# Mutating a nanobody against a glutaredoxin domain-containing protein

The target was a glutaredoxin domain-containing protein, or possibly one domain of it.

Target sequence: MIEVFTSKYCAPCKILKKFLSELNIKYIEVNIDSPDGMERFMKLKTNAIPVMRFRNGKLFIGCPRKKEELIKVLRENGEKVSL

Starting nanobody, numbered sequentially along the chain: EVQLVESGGGQVETGGSLRLSCQASGSTSAIQRWAWFRQRPGKEREFVATIRLADGRTTYGSSVKGRFTISRDNAKSTVYLQMNSLKPEDTAVYYCYAQAGFRVSWGQGTQVTVSS

The predicted pose of the binder on its target:
């Protein structure tokens, strides 16, 4: 399942979650506002959120500008998208 | 962007105290949360403490609760870690962390060594 690293202080995180929900993509939210989420996030060694971690272990940092771009990113990283 | 510089590390005997400081520069008005992490020898980085700027709410790791205190000085864009009742297992590199919206920043770390 895709992991999505987020924070309540992150406006692009809200947009990404909205896009994923509208596309019916199942994901696990890892909230970095918690100690556990912070520790998981630091292992990624990145300086920005949101981050998607795909099942193949690859990362995408940030939020695509449009749902259509998100679909491309998901498919490029081996995730199925049903339209 | 925010840059972070830690200071105040050093060597101290068991039972002693140290105060770490971390000063931010750059776009510091956007900081919403501070944290301290540490990396003990041979271990992964672990959570120590966090403070939310807006209301000052704090959370501590279980191994340091009651001994360490995180605080901030918003006017100086600085976070502190007061470490009391230090133990040899507190020996680590301590890292400052700041979150500004969707960006996070880490310091380079400061060494704390607690001798027997």
């Amino acid at each position: 399942m895709i992991e999505v690293f987020t924070s309540k202080y992150c406006a692009p995180c809200k947009i990404l979650k909205k896009f994923l929900s509208e596309l019916n993509i199942k994901y696990i939210e890892v909230n970095i506002d918690s100690p556990d989420g912070m520790e998981r996030f630091m292992k990624l060694k990145t300086n920005a959120i949101p981050v998607m971690r795909f099942r193949n272990g690859k990362l995408f940092i940030g939020c695509p500008r449009k749902k259509e771009e998100l679909i491309k990113v998901l498919r490029e990283n081996g995730e199925k998208v049903s339209l | 962007e925010v840059q972070l510089v830690e200071s105040g590390g050093g060597q101290v005997e068991t039972g002693g105290s140290l105060r770490l400081s971390c000063q931010a520069s750059g776009s510091t008005s956007a900081i919403q949360r501070w944290a301290w992490f540490r990396q003990r020898p041979g271990k992964e980085r672990e959570f120590v403490a966090t403070i939310r700027l807006a209301d000052g709410r704090t959370t501590y790791g279980s191994s340091v609760k009651g001994r360490f205190t995180i605080s901030r000085d918003n006017a100086k864009s600085t976070v502190y870690l007061q470490m009391n009742s230090l133990k040899p297992e507190d020996t680590a590199v301590y890292y400052c962390y700041a979150q500004a919206g969707f960006r996070v920043s880490w310091g380079q770390g400061t060494q704390v060594t607690v001798s027997s």

All structures and binding outcomes here were predicted by computer, and none was measured.

## 1. Phenylalanine 102 to aspartate

Mutating phenylalanine 102 to aspartate, in the binder's CDR3 loop, appeared beneficial to predicted binding. Both residues lay against the target's Cys10, Pro12 and Ile49 and shared a backbone hydrogen bond with Ile49. The only new contact was next door, between binder Arg103 and target Ala48. The aromatic ring therefore seemed dispensable, and a smaller, polar residue may have let the loop settle more easily. This candidate became the parent sequence.

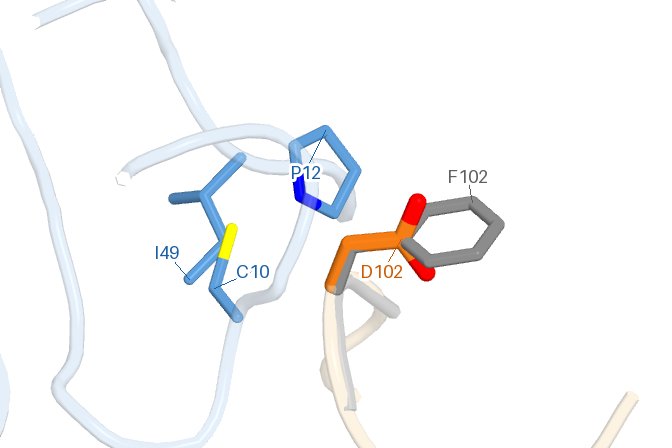
Phenylalanine 102 (gray) to aspartate (orange), with target Cys10, Pro12 and Ile49 in blue. Throughout, dashed lines are the polar contacts of just the one model drawn; the text goes by what most predictions agree on, which may be fewer bonds.

## 2. Aspartate 102 to valine

For aspartate 102 to valine, predicted binding to the target was lower than for the parent sequence. Valine kept the same partners and backbone hydrogen bond, but binder Arg103 lost touch with target Ala48. Both a large and a small hydrophobic residue had now fared worse than aspartate, suggesting that size alone was not the issue. Asp102 stayed.

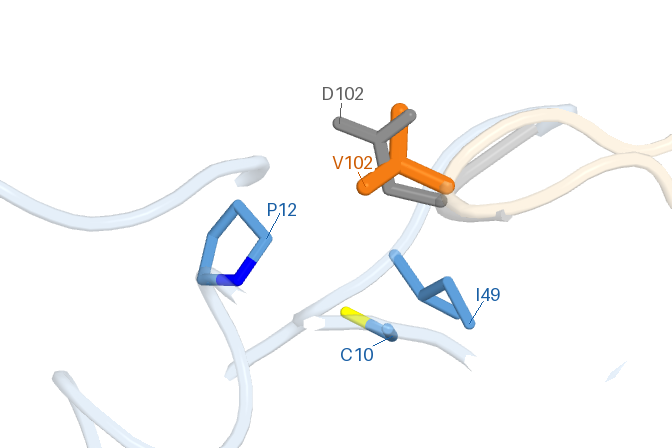
Aspartate 102 to valine, beside target Cys10, Pro12 and Ile49.

## 3. Glutamine 32 to asparagine

Changing glutamine 32 to asparagine in the binder's CDR1 was expected to raise affinity for the target. Asparagine offers the same amide on a side chain one carbon shorter, and it still rested against target Tyr9. Elsewhere, binder Glu44 regained a salt bridge to target Lys43 seen in the starting design. The shorter side chain may have had less freedom to lose on binding, though the local contacts revealed no cause. Asn32 was carried forward.

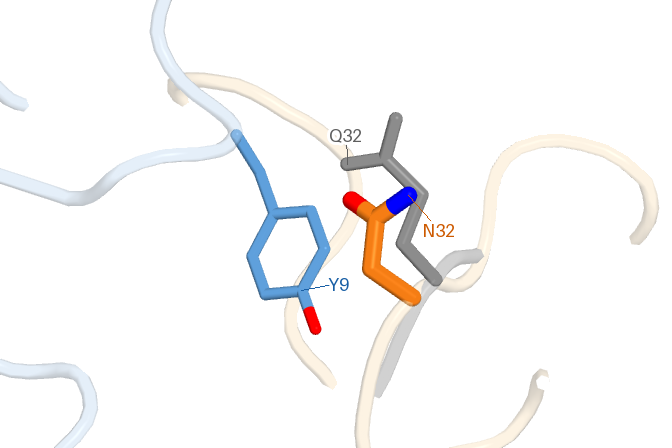
Glutamine 32 to asparagine, beside target Tyr9.

## 4. Alanine 54 to glycine

Modeling suggested that, upon mutation of alanine 54 to glycine, the binder retained its affinity for the target. This CDR2 position made no consistent target contact in either form, so removing its methyl group presumably cost the interface little. The parent sequence kept Ala54.

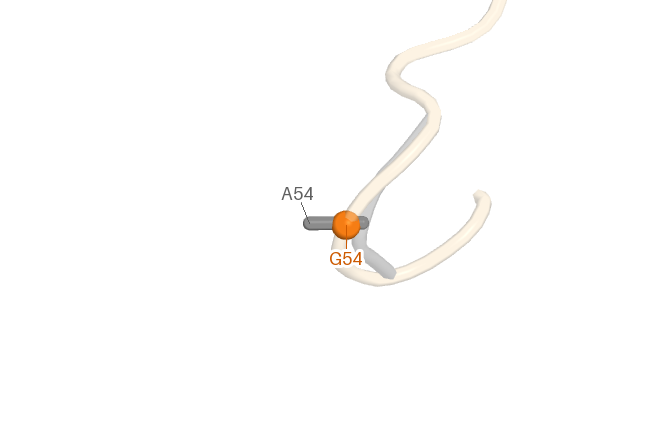
Alanine 54 to glycine, with no target residue near enough to draw.

## 5. Aspartate 102 to serine

Mutating aspartate 102 to serine appeared inconsequential for predicted binding. Serine preserved the contacts with target Cys10, Pro12 and Ile49, including the backbone hydrogen bond. Since a neutral residue did about as well, the negative charge was probably unnecessary. What aspartate and serine share, unlike phenylalanine and valine, is a short polar side chain. Asp102 remained in the parent sequence.

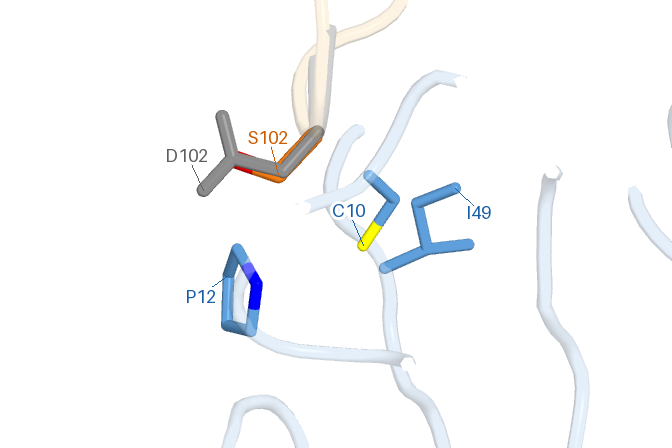
Aspartate 102 to serine, with target Cys10, Pro12 and Ile49.

## 6. Threonine 59 to valine

For threonine 59 to valine, in CDR2, predicted binding held steady. Threonine only grazed target Pro35, whereas valine, with a methyl in place of the hydroxyl, sat more firmly against it. Binder Tyr97 gained contact with target Met38, but binder Phe47 lost it, and binder Arg33 fitted less closely against target Asp33. These shifts may have canceled out, and the mutation was not kept.

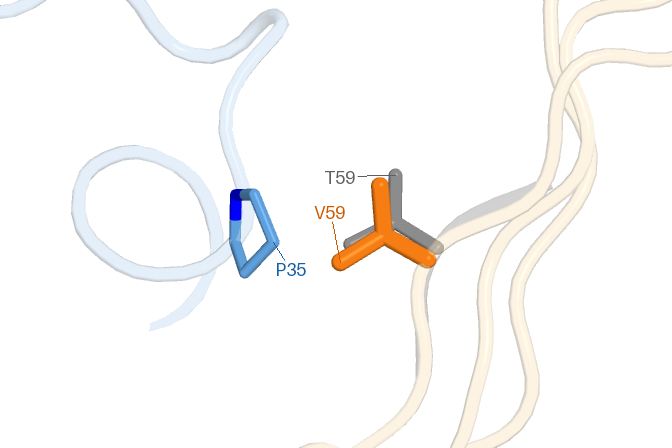
Threonine 59 to valine, beside target Pro35.

## 7. Glutamine 99 to leucine

Changing glutamine 99 to leucine in the binder's CDR3 was expected to raise affinity. A hydrogen bond to target Ser7 gave way to a hydrophobic contact with target Ile32, and binder Tyr97 gained contact with target Met38. Binder Phe37, Glu44 and Arg103 lost their respective contacts with target Glu39, Lys43 and Ala48. A better nonpolar fit near Ile32 and Met38 plausibly outweighed those losses, even the Glu44 salt bridge. Leu99 joined the parent sequence.

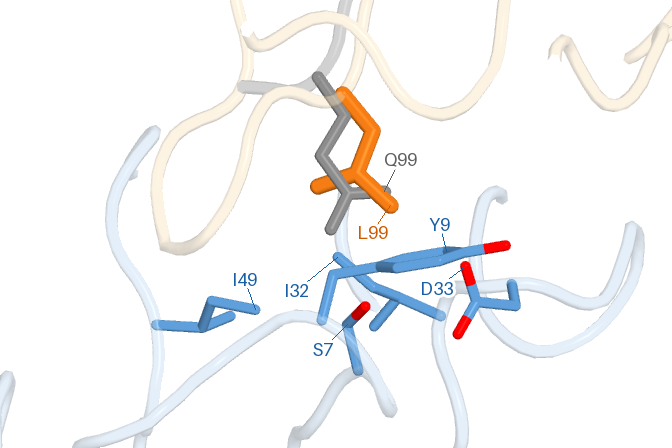
Glutamine 99 to leucine, among target Ser7, Tyr9, Ile32, Asp33 and Ile49.

## 8. Leucine 99 to methionine

Modeling suggested that, upon mutation of leucine 99 to methionine, the binder lost a great deal of affinity. Methionine reached target Ser7 and Ile49 as well as Ile32, but binder Arg33 lost its hydrogen bond to the backbone of target Asp33. The longer, more flexible side chain may have disturbed its neighbors, although the contacts hardly accounted for so large a drop. Leu99 stayed.

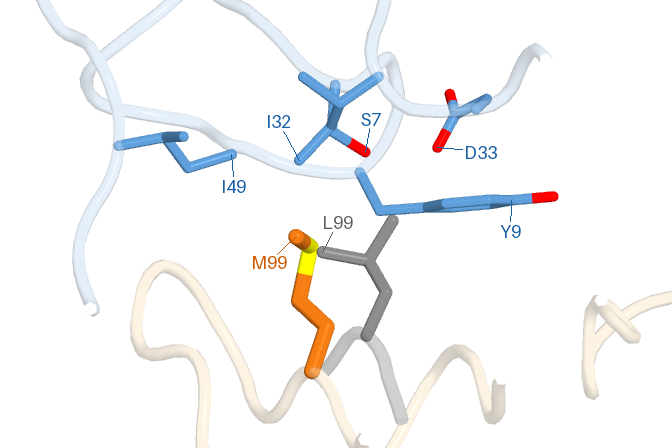
Leucine 99 to methionine, among target Ser7, Tyr9, Ile32, Asp33 and Ile49.

## 9. Leucine 99 to tyrosine

Mutating leucine 99 to tyrosine appeared highly detrimental to predicted binding. The binder docked differently, with tyrosine giving up target Ile32 and hydrogen bonding to the backbone of target Tyr9. Together with the methionine result, this suggested a space suited to a compact, branched side chain and little more. The parent sequence was unchanged.

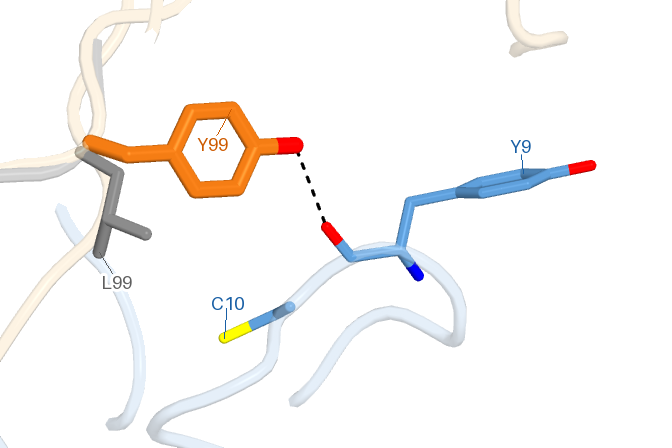
Leucine 99 to tyrosine near target Tyr9 and Cys10, with the earlier binder laid onto the candidate's pose.

## 10. Tyrosine 97 to methionine

For tyrosine 97 to methionine, in CDR3, predicted binding was far lower. Tyrosine had leaned against Met38 on a target helix, and without it the binder could not be placed reliably. The broad, rigid ring may have supported that part of the interface, but there were no trustworthy new contacts to interpret. Tyr97 was retained.

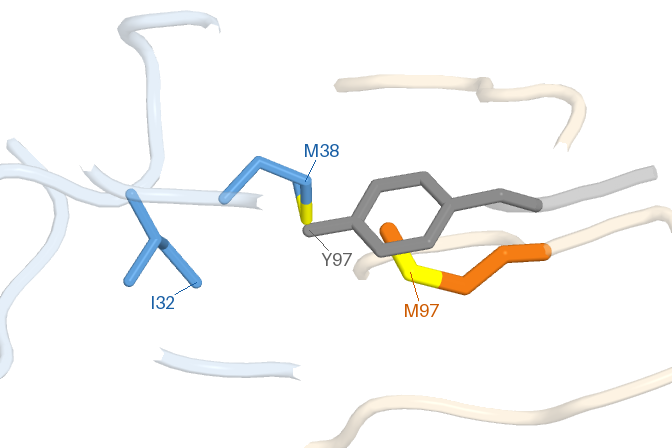
Tyrosine 97 to methionine, with target Ile32 and Met38.

## 11. Glycine 101 to proline

Changing glycine 101 to proline in the binder's CDR3 was expected to lower affinity. Glycine had lightly brushed target Ser7, Tyr9, Cys10 and Ile49. Proline met Tyr9 and made a backbone hydrogen bond to Ser7, which binder Leu99 now also touched. However, binder Asp102 no longer nestled against target Ile49. Proline restricts backbone angles that glycine leaves free, so it may have bent the loop unfavorably. Gly101 stayed.

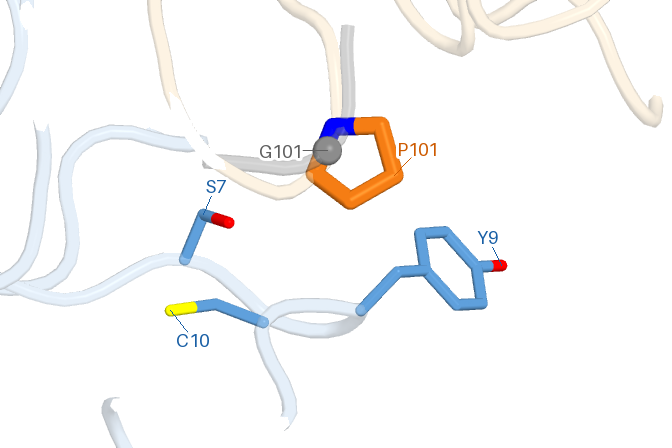
Glycine 101 to proline, beside target Ser7, Tyr9 and Cys10.

## 12. Valine 104 to tyrosine

Modeling suggested that, upon mutation of valine 104 to tyrosine, the binder lost much of its affinity. This CDR3 valine had fitted against target Phe41 and Asn47 while its backbone hydrogen bonded to that of Asn47. With tyrosine, no dependable binding arrangement emerged. The large ring probably lacked room where the two backbones ran so close. The candidate was set aside.

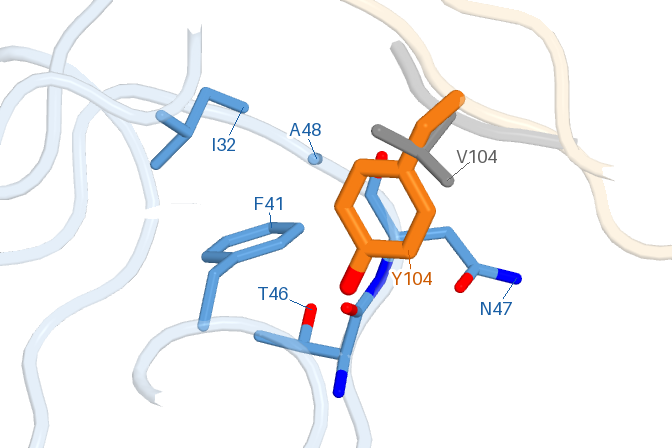
Valine 104 to tyrosine, laid onto the earlier design's pose, with target Ile32, Phe41, Thr46, Asn47 and Ala48.

## 13. Arginine 52 to lysine

Mutating arginine 52 to lysine, in CDR2, appeared to make little difference to predicted binding. Both residues placed a positive charge near target Lys8, so any repulsion presumably persisted. The swap could not show whether removing that charge would help. Arg52 remained.

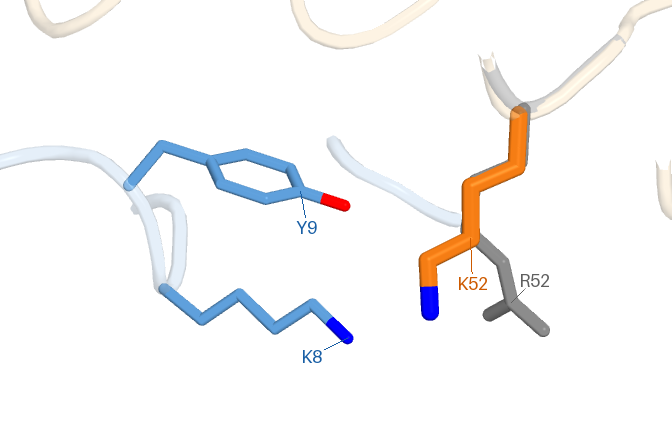
Arginine 52 to lysine, near target Lys8 and Tyr9.

## 14. Tyrosine 97 to asparagine

For tyrosine 97 to asparagine, computed binding was lower. The short amide scarcely reached target Met38, and binder Arg33 lost its hold on target Asp33, including the salt bridge and hydrogen bond. New contacts from binder Val104 and Trp106 to Met38, and from binder Leu99 to target Tyr9, apparently did not compensate. Both replacements at position 97 thus pointed to a role for the ring, and the parent sequence kept it.

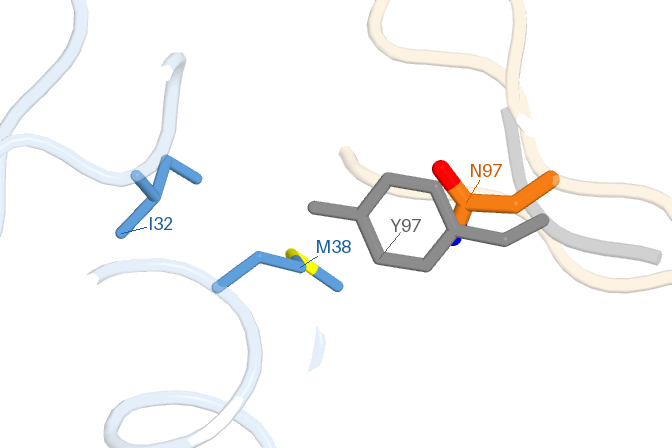
Tyrosine 97 to asparagine, with target Ile32 and Met38.

## 15. Arginine 33 to isoleucine

Changing arginine 33 to isoleucine in the binder's CDR1 was expected to raise affinity. Arginine had touched target Met38 and held target Asp33 through a salt bridge and a hydrogen bond to its backbone. Isoleucine simply lay against target Tyr9 and Asp33. Binder Ala35 now reached Met38, while binder Leu99 lost contact with target Ile32. Charged groups pay a price for shedding water, so a compact nonpolar residue may have been the better bargain. This candidate became the parent sequence.

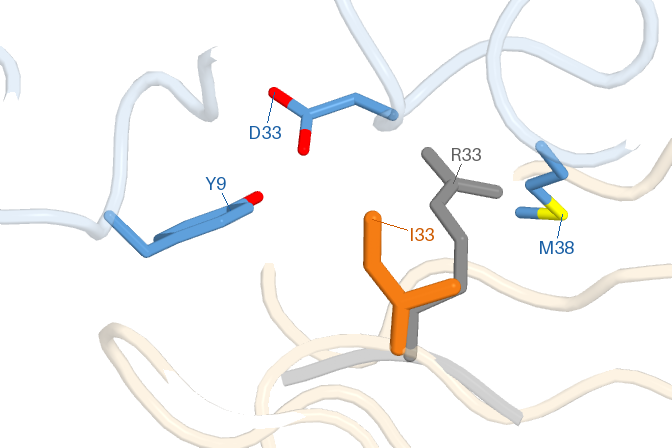
Arginine 33 to isoleucine, with target Tyr9, Asp33 and Met38.

## 16. Valine 104 to phenylalanine

Modeling suggested that, upon mutation of valine 104 to phenylalanine, the binder's affinity fell sharply. Phenylalanine kept valine's contacts and added target Ile32 and Met38. Binder Tyr97, Leu99 and Arg103 also gained contacts, but binder Ala35 and Phe47 parted from Met38, and binder Arg45 from target Met42. As with tyrosine, excess bulk was a likely cause, here perhaps prying the framework away from the target helix. Val104 stayed.

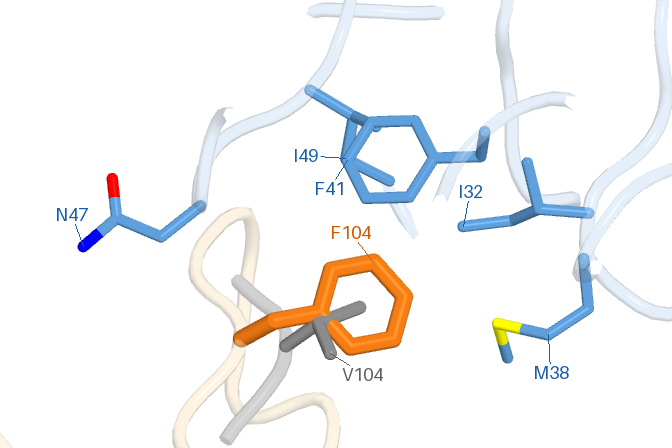
Valine 104 to phenylalanine, among target Ile32, Met38, Phe41, Asn47 and Ile49.

## The resulting design and the target's preferences

The best design combined glutamine 32 to asparagine, arginine 33 to isoleucine, glutamine 99 to leucine and phenylalanine 102 to aspartate. Its predicted binding was far better than that of the starting nanobody, and its interface was modeled with confidence.

Final sequence: EVQLVESGGGQVETGGSLRLSCQASGSTSAINIWAWFRQRPGKEREFVATIRLADGRTTYGSSVKGRFTISRDNAKSTVYLQMNSLKPEDTAVYYCYALAGDRVSWGQGTQVTVSS

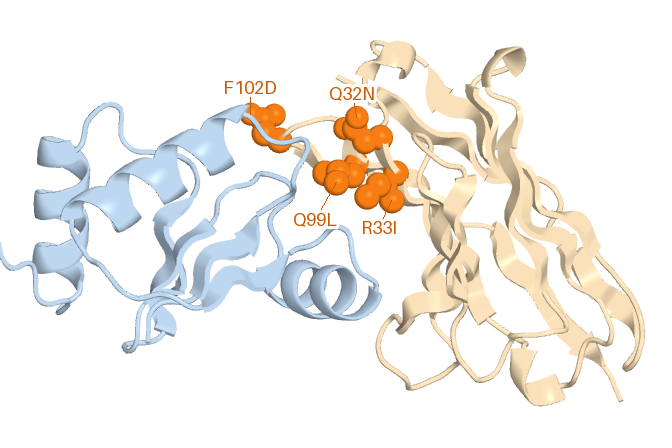
The final complex, with the target in pale blue, the binder in pale orange and the mutated side chains as orange spheres.

The predictions favored a largely nonpolar, aromatic surface over the target's helical Pro35, Met38 and Met42. Binder Tyr97 contributed alongside the framework's Phe37, Phe47 and Trp106, though those three were never varied. CDR3 also paired its backbone with target Ile49 and Asn47, doing best with a short polar residue at 102, a flexible glycine at 101 and a compact valine at 104. Near target Tyr9, asparagine at binder position 32 and isoleucine at 33 were preferred. Leucine was the best residue tried at 99, although it had no steady target contact in the final model.

The predictions argued against aromatic bulk at 104, methionine or tyrosine at 99, proline at 101, hydrophobic residues at 102 and loss of the ring at 97. Overall, they seemed to favor side chains that fitted the available space over those that merely added contacts or a salt bridge.